Substitutions in an antibody Fv against a Rap1a immunity protein domain-containing protein

The target, from Pseudomonadota: MKQVIGAATGLLISCSLVIAQEPPPHPILTKEQFLSYSAGAIVAGMYCEKLELNGDFFAGYEYGTGISPSLDPYFRSEMKRLEKEAKGDLKSYCSLARLMFYKANKPKPLVAPLLIDKP

The starting Fv, numbered sequentially along each chain: VH: QVQLVQSGAEVKKPGASVKVSCKASGYTFAYHYISWVRQAPGQGLEWMGWINTHSGNTNYAQKLQGRVTMTTDTSTSTAYMELRSLRSDDTAVYYCARIFSMSLPVLDLWGRGTLVTVSS VL: DIQMTQSPSSVSASVGDRVTITCRASQGDNFMLAWYQQKPGKAPKLLIYAASKLASGVPSRFSGSGSGTDFTLTISSLQPEDFATYYCQQDYNGVLTFGGGTKVEIK

Predicted complex (target, then binder):
């Protein structure tokens, strides 16, 4: 299976196999990784079917790390970039976002459980 | 039940101060910022500022800088907003609201509001 | 300092009508645009976040769209319980800004 480099490149740049099932007790991602992954998950929540943001994970991780994405210009630039990528190839974007962030993945999401089923 | 419970209505004279409380229950208070929003009679919503309930760091609306102080007491899961040097145009309903996350700063939980009336 | 311009300030419509409310930010790129519904005598309630995503329990007749500086809230088939005032809100650099509100009145 060929990865979509153009549309989902931003999600792959910081890809490290860090998997968490619940808010971590300490940071397991760099600041830039968390900002980019948070942006990626939010964009997926906006455009991908049947996905919702895992608010408990977002709040807990932000508390534990002290990172406030809305105050960081890198987060805003990643939101712009990733929204453009999602609109350019939505199917590939959503497939990668599910792989990386969908909490109910078996055995677990590749990065962190930032996305859950929409009720 | 997840809720924000605010203190009761207040009547104040110009030049006085008011301190409104907002007690959170049913969620982890320290995980979420609290924002304060006011609404003068017949008017729209006006953001006043927020507080990081863990660190105590604040961000105030420019219009209110110097007159407002937001604090928390984490042991009681309570946020406070104090507005000083009150004027008649500070008459409003004052709401506290939870910020969902600083990744998505929307107000997903609101208190019922506290009416503050400033009159001579 | 970001300003949010909301229009119309009020609209009168019949049950079943499509109602469209617009919100314009003075400064662009706000993907964090939210819509709130406020019924008389009550606190606002989150209706839509991230420009287009329905909050939990919000009926599917509500929808949001837009990006950059221009956003819309649409009620596809107005119901009696939709009589309310609607506010948009954005975050830019930690500053939350509300629109002036749109009062929806049922004829």
């Amino acid at each position: 299976m060929k990865q979509v480099i153009g549309a989902a490149t931003g999600l792959l740049i910081s890809c490290s196999l860090v998997i968490a099932q619940e808010p971590p007790p300490h940071p397991i991602l760099t600041k830039e990784q968390f900002l980019s992954y948070s942006a990626g998950a939010i964009v997926a929540g906006m455009y991908c079917e049947k996905l919702e943001l895992n608010g408990d994970f977002f709040a807990g991780y932000e508390y534990g790390t002290g990172i406030s994405p809305s105050l960081d210009p890198y987060f805003r630039s990643e939101m712009k970039r990733l929204e453009k990528e999602a609109k350019g190839d939505l199917k590939s974007y959503c497939s990668l976002a599910r792989l990386m962030f969908y909490k109910a993945n078996k055995p677990k999401p590749l990065v962190a459980p930032l996305l859950i089923d929409k009720p | 039940q997840v809720q924000l419970v605010q203190s009761g209505a207040e009547v104040k004279k110009p030049g006085a101060s008011v301190k409104v409380s907002c007690k959170a229950s049913g969620y982890t208070f320290a995980y979420h910022y609290i924002s304060w929003v006011r609404q003068a009679p017949g008017q729209g919503l006006e953001w006043m500022g927020w507080i990081n309930t863990h660190s105590g760091n604040t961000n105030y609306a420019q219009k209110l800088q110097g007159r407002v102080t937001m604090t928390t007491d984490t042991s009681t899961s309570t946020a406070y907003m104090e507005l000083r040097s009150l004027r008649s145009d500070d008459t409003a309903v004052y709401y506290c609201a939870r910020i969902f996350s600083m990744s998505l700063p929307v107000l997903d939980l609101w208190g019922r509001g506290t009416l503050v009336t400033v009159s001579s | 300092d970001i300003q949010m311009t909301q229009s119309p300030s009020s609209v009168s419509a019949s049950v079943g009508d499509r109602v469209t409310i617009t919100c314009r930010a003075s400064q662009g790129d706000n993907f964090m645009l939210a819509w709130y519904q406020q019924k008389p005598g009550k606190a606002p309630k989150l209706l839509i976040y991230a420009a287009s995503k329905l909050a939990s329990g919000v009926p599917s007749r509500f929808s949001g769209s837009g990006s950059g500086t221009d956003f819309t809230l649409t009620i596809s088939s107005l119901q009696p319980e939709d009589f309310a005032t609607y506010y948009c809100q954005q975050d830019y650099n930690g500053v939350l800004t509300f629109g002036g509100g749109t009062k929806v009145e049922i004829k």

All structures and effects on binding were computed, not measured.

Predicted binding after light p.Lys53Thr was greatly reduced. Lys53 had lain against target Gly45 and Glu52, with a salt bridge to Glu52 and hydrogen bonds to the backbone of Gly45 and Leu51. The mutant could not be placed reliably on the target, so any explanation is a guess, but Thr may have been too short to cover this patch.

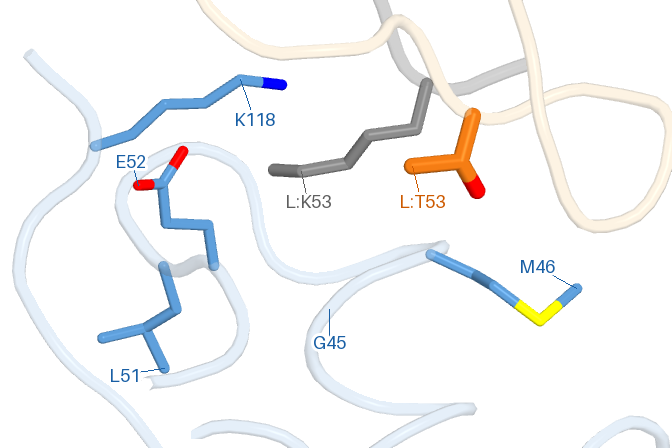
Light p.Lys53Thr near target Gly45, Leu51 and Glu52, with the old side chain gray, the new one orange and target residues blue. Each close-up shows one of several predicted models, with close polar atoms joined by dashes; a bond that most other predictions lack is treated as absent in the text.

Light p.Ala50Tyr, placed in the starting design, shifted predicted binding favorably. Ala50 had touched only target Met46, whereas Tyr also reached Ile42 and Leu53. The ring probably buried hydrophobic surface that a methyl group had left open. This mutant became the incumbent, the best design so far.

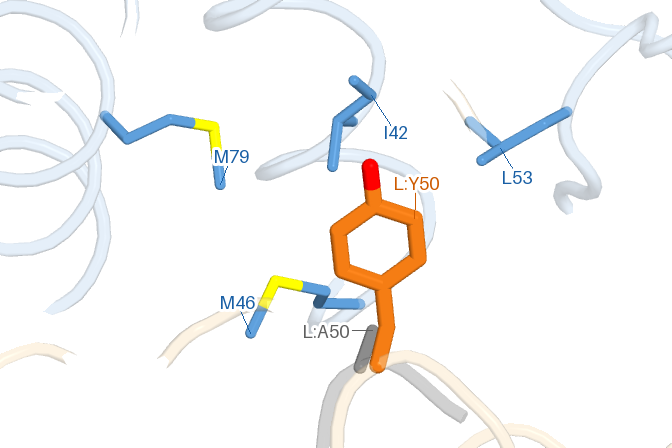
Light p.Ala50Tyr beside target Ile42, Met46 and Leu53.

Given heavy p.Phe100Arg, the binder was expected to bind worse. Arg kept Phe's contact with target Gly55 and added a salt bridge to Asp56. Glycine leaves the helix backbone exposed, which suits a flat ring, and the charge pair perhaps did not repay the loss of that ring.

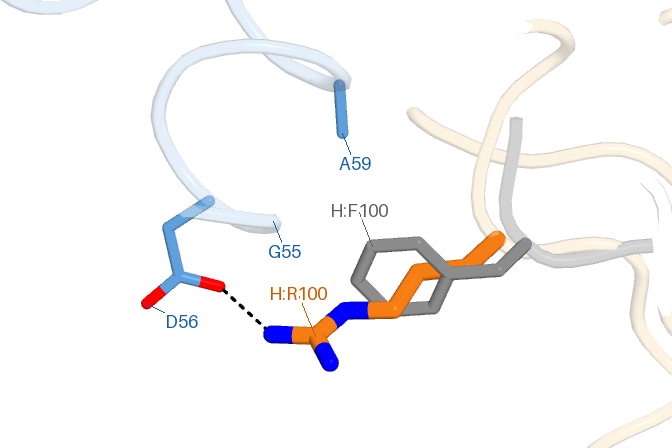
Heavy p.Phe100Arg near target Gly55 and Asp56.

Predicted binding after heavy p.Ala30Phe was about the same. Ala30 had only grazed target Tyr63, and Phe rested against it more fully. The extra contact apparently added little, and the incumbent kept Ala.

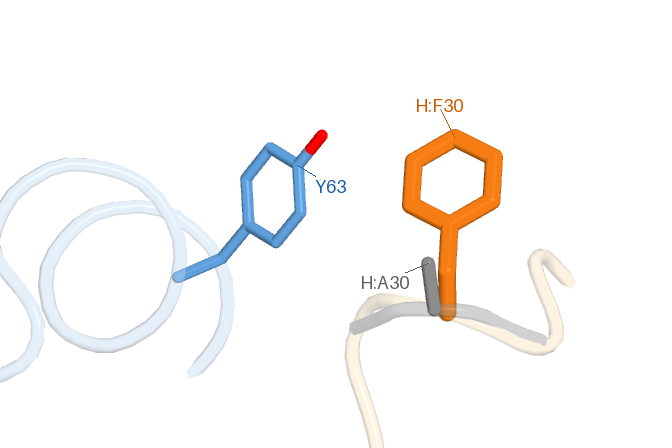
Heavy p.Ala30Phe next to target Tyr63.

Light p.Phe31Lys moved modelled binding unfavorably. Phe31 had lain across target Met79, Lys80 and Glu83. Lys instead touched Met46, hydrogen-bonded to Tyr47 and formed a salt bridge with Glu83, but also came near the positive charge of target Lys87. That repulsion and the lost aromatic packing plausibly outweighed the polar gains.

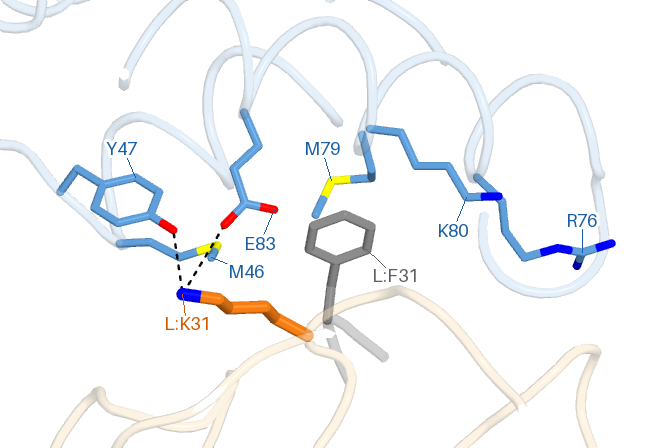
Light p.Phe31Lys among target Met46, Tyr47, Met79, Lys80 and Glu83.

With heavy p.Ser101Thr, the binder was predicted to bind much as before. Ser101 had touched target Ala59 and hydrogen-bonded to Glu62. Thr kept the Ala59 contact and reached Phe58 but lost the bond, and the light chain lost salt bridges to target Lys80 and Glu52. Gains and losses may have cancelled, and Ser stayed.

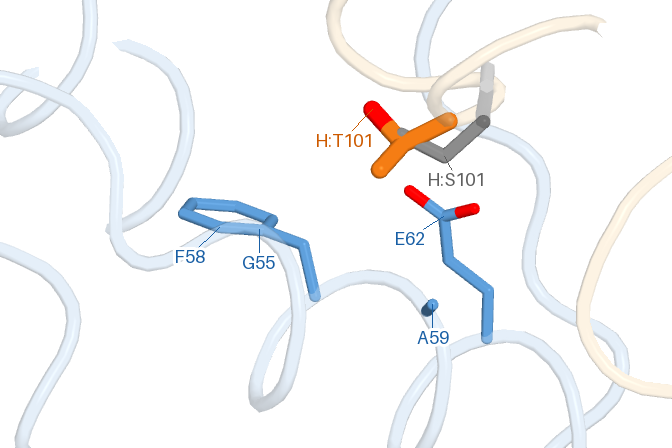
Heavy p.Ser101Thr near target Phe58, Ala59 and Glu62.

Computed binding after heavy p.Met102Ile fell sharply. Met102 had nestled against target Ser68 and Leu71 while its backbone bonded to Glu62 and Ser70. Ile still bonded to both, but leaned on Ser68 and Ser70, missing Leu71 and losing the backbone-to-backbone pairing with Ser70. A side chain branched close to the backbone probably fitted this target loop less well than long, flexible Met.

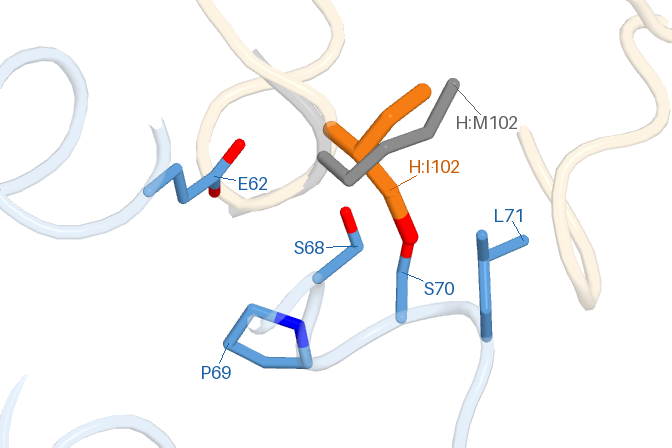
Heavy p.Met102Ile with target Glu62, Ser68, Ser70 and Leu71.

Heavy p.Ser101Phe, when placed in the incumbent, weakened predicted binding. The ring spread over target Leu53, Gly55, Phe58, Ala59 and Glu62, but Ser's hydrogen bond to Glu62 disappeared, as did the backbone pairing of heavy Met102 with target Ser70. Since Thr had been tolerated without the Glu62 bond, the likelier problem was bulk displacing the CDR-H3 loop.

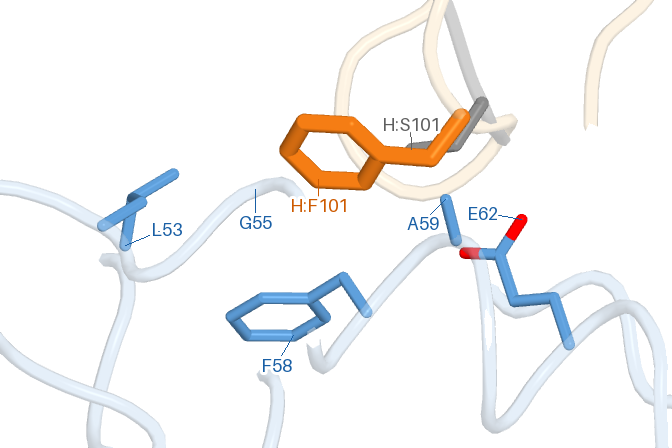
Heavy p.Ser101Phe against target Leu53, Gly55, Phe58, Ala59 and Glu62.

Given heavy p.Phe100Trp, the binder was expected to bind better. Trp covered target Gly55 as Phe had, extended to Ala59 and hydrogen-bonded to the Gly55 backbone. Nearby, target Glu62 traded its bonds to heavy Ser101 and Ser103 for one to heavy Tyr33. Taken with the Arg result, this suggested that the site preferred a broad aromatic face to a charge. Trp100 joined the incumbent.

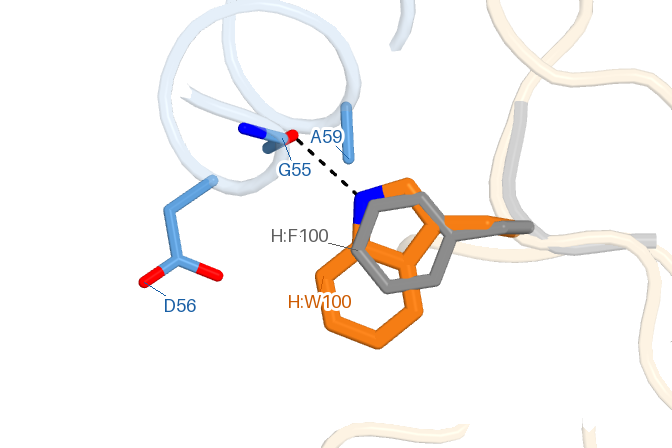
Heavy p.Phe100Trp near target Gly55, Asp56 and Ala59.

Predicted binding after light p.Lys53Leu together with light p.Tyr92Ile improved. Leu gave up Lys's hydrogen bonds and its salt bridge to target Glu52, and settled against target Gly45, Met46 and Leu53. It also removed a positive charge from the vicinity of target Lys118. Ile92 touched target Arg76, as Tyr had, and heavy Tyr31 and His32 gained contact with target Ala59.

Neither substitution was tested alone, so the credit could not be divided. The salt bridge was evidently dispensable in this setting, and Leu may have supplied nonpolar reach that Thr lacked. Both substitutions were carried forward.

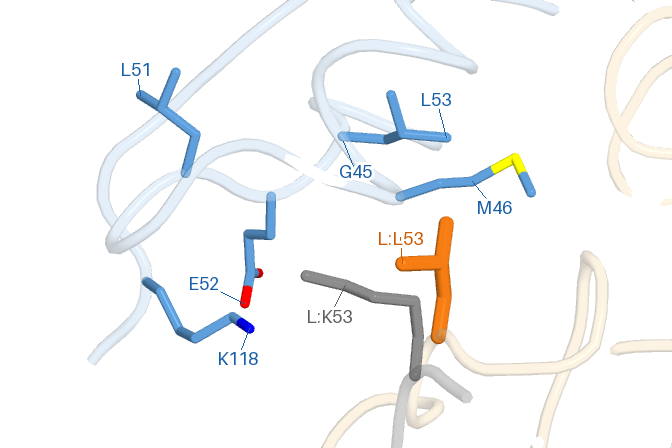
Light p.Lys53Leu among target Gly45, Met46, Glu52, Leu53 and Lys118.

Light p.Asp29Tyr shifted modelled binding unfavorably. Asp29 had formed a salt bridge with target Lys80. Tyr still touched Lys80 and hydrogen-bonded to Glu83, but a neutral side chain probably could not replace the charge pair. Heavy Tyr31 also slipped off target Ala59 and Gly60.

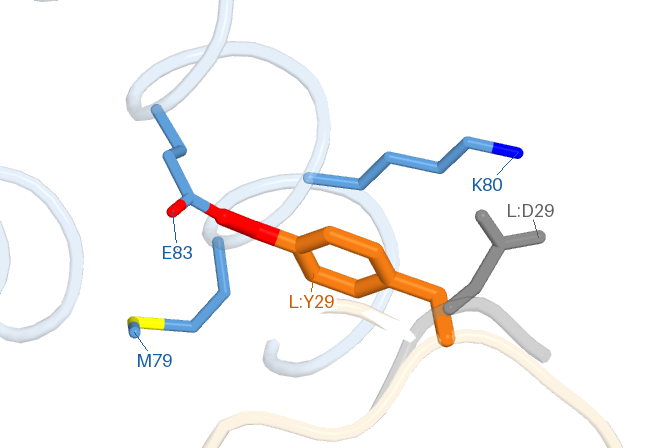
Light p.Asp29Tyr near target Lys80 and Glu83.

With heavy p.Tyr31Asn, the binder was predicted to bind less well. Tyr31 had spanned target Ala59, Gly60 and Tyr63, while Asn reached only Tyr63. The smaller, polar side chain likely left a flat stretch of helix uncovered.

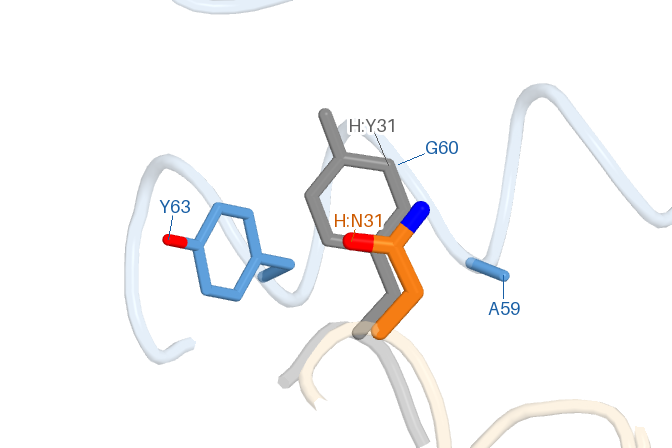
Heavy p.Tyr31Asn beside target Ala59, Gly60 and Tyr63.

Predicted binding after heavy p.Ser103Asp combined with light p.Tyr50Arg was far worse. Ser103 had sat against target Phe58 and Pro69, bonding to Glu62 through both side chain and backbone. Tyr50 had covered target Ile42, Met46 and Met79. No trustworthy complex emerged for the mutant. An acid beside Glu62 and a charge on a hydrophobic patch were both plausible liabilities, but they could not be separated.

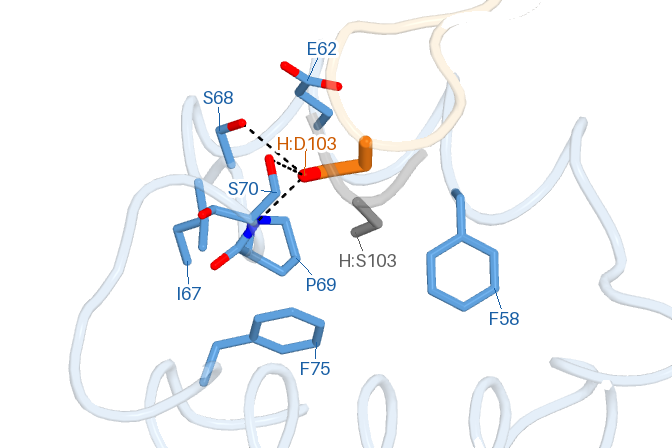
Heavy p.Ser103Asp near target Phe58, Glu62 and Pro69.

Heavy p.Ser103Glu, placed alone in the incumbent, greatly weakened predicted binding. Glu kept the contacts with target Phe58 and Pro69, but lost Ser's hydrogen bonds to Glu62 and set a negative charge beside it. Repulsion in a confined spot was the likely cause, and Asp may have suffered similarly.

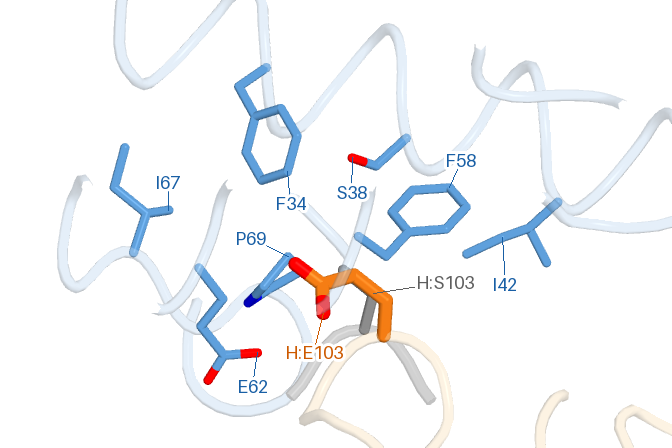
Heavy p.Ser103Glu with target Phe58, Glu62 and Pro69.

The best design overall carried heavy p.Phe100Trp and light p.Ala50Tyr, p.Lys53Leu and p.Tyr92Ile. It was predicted to bind far better than the start, with a confidently modelled interface.

Its sequence was: VH: QVQLVQSGAEVKKPGASVKVSCKASGYTFAYHYISWVRQAPGQGLEWMGWINTHSGNTNYAQKLQGRVTMTTDTSTSTAYMELRSLRSDDTAVYYCARIWSMSLPVLDLWGRGTLVTVSS VL: DIQMTQSPSSVSASVGDRVTITCRASQGDNFMLAWYQQKPGKAPKLLIYYASLLASGVPSRFSGSGSGTDFTLTISSLQPEDFATYYCQQDINGVLTFGGGTKVEIK

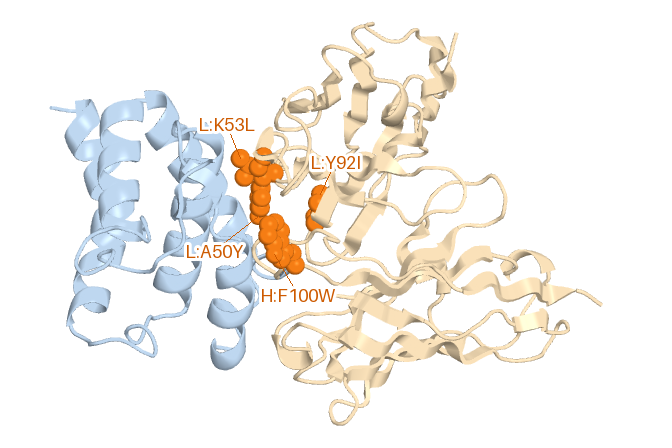
The final complex, with the target pale blue, the binder pale orange and side chains that differ from the start as orange spheres.

For this target, the predictions favored aromatic or hydrophobic cover on the exposed helices. That meant Tyr at light 50 over target Ile42 and Met46, Trp at heavy 100 over Gly55, Tyr at heavy 31 along Ala59 to Tyr63, and Phe at light 31 against Met79. Leu at light 53 and Ile at light 92 were favored as a pair. Around target Glu62 and Ser68 to Leu71, the predictions preferred a small residue at heavy 101, Met at heavy 102 and Ser at heavy 103. Asp at light 29 suited target Lys80.

They disfavored an acid beside target Glu62, a large ring at heavy 101, branched Ile at heavy 102 and short Thr at light 53. Trading an aromatic contact for a new salt bridge also lowered predicted binding, both at heavy 100 and at light 31.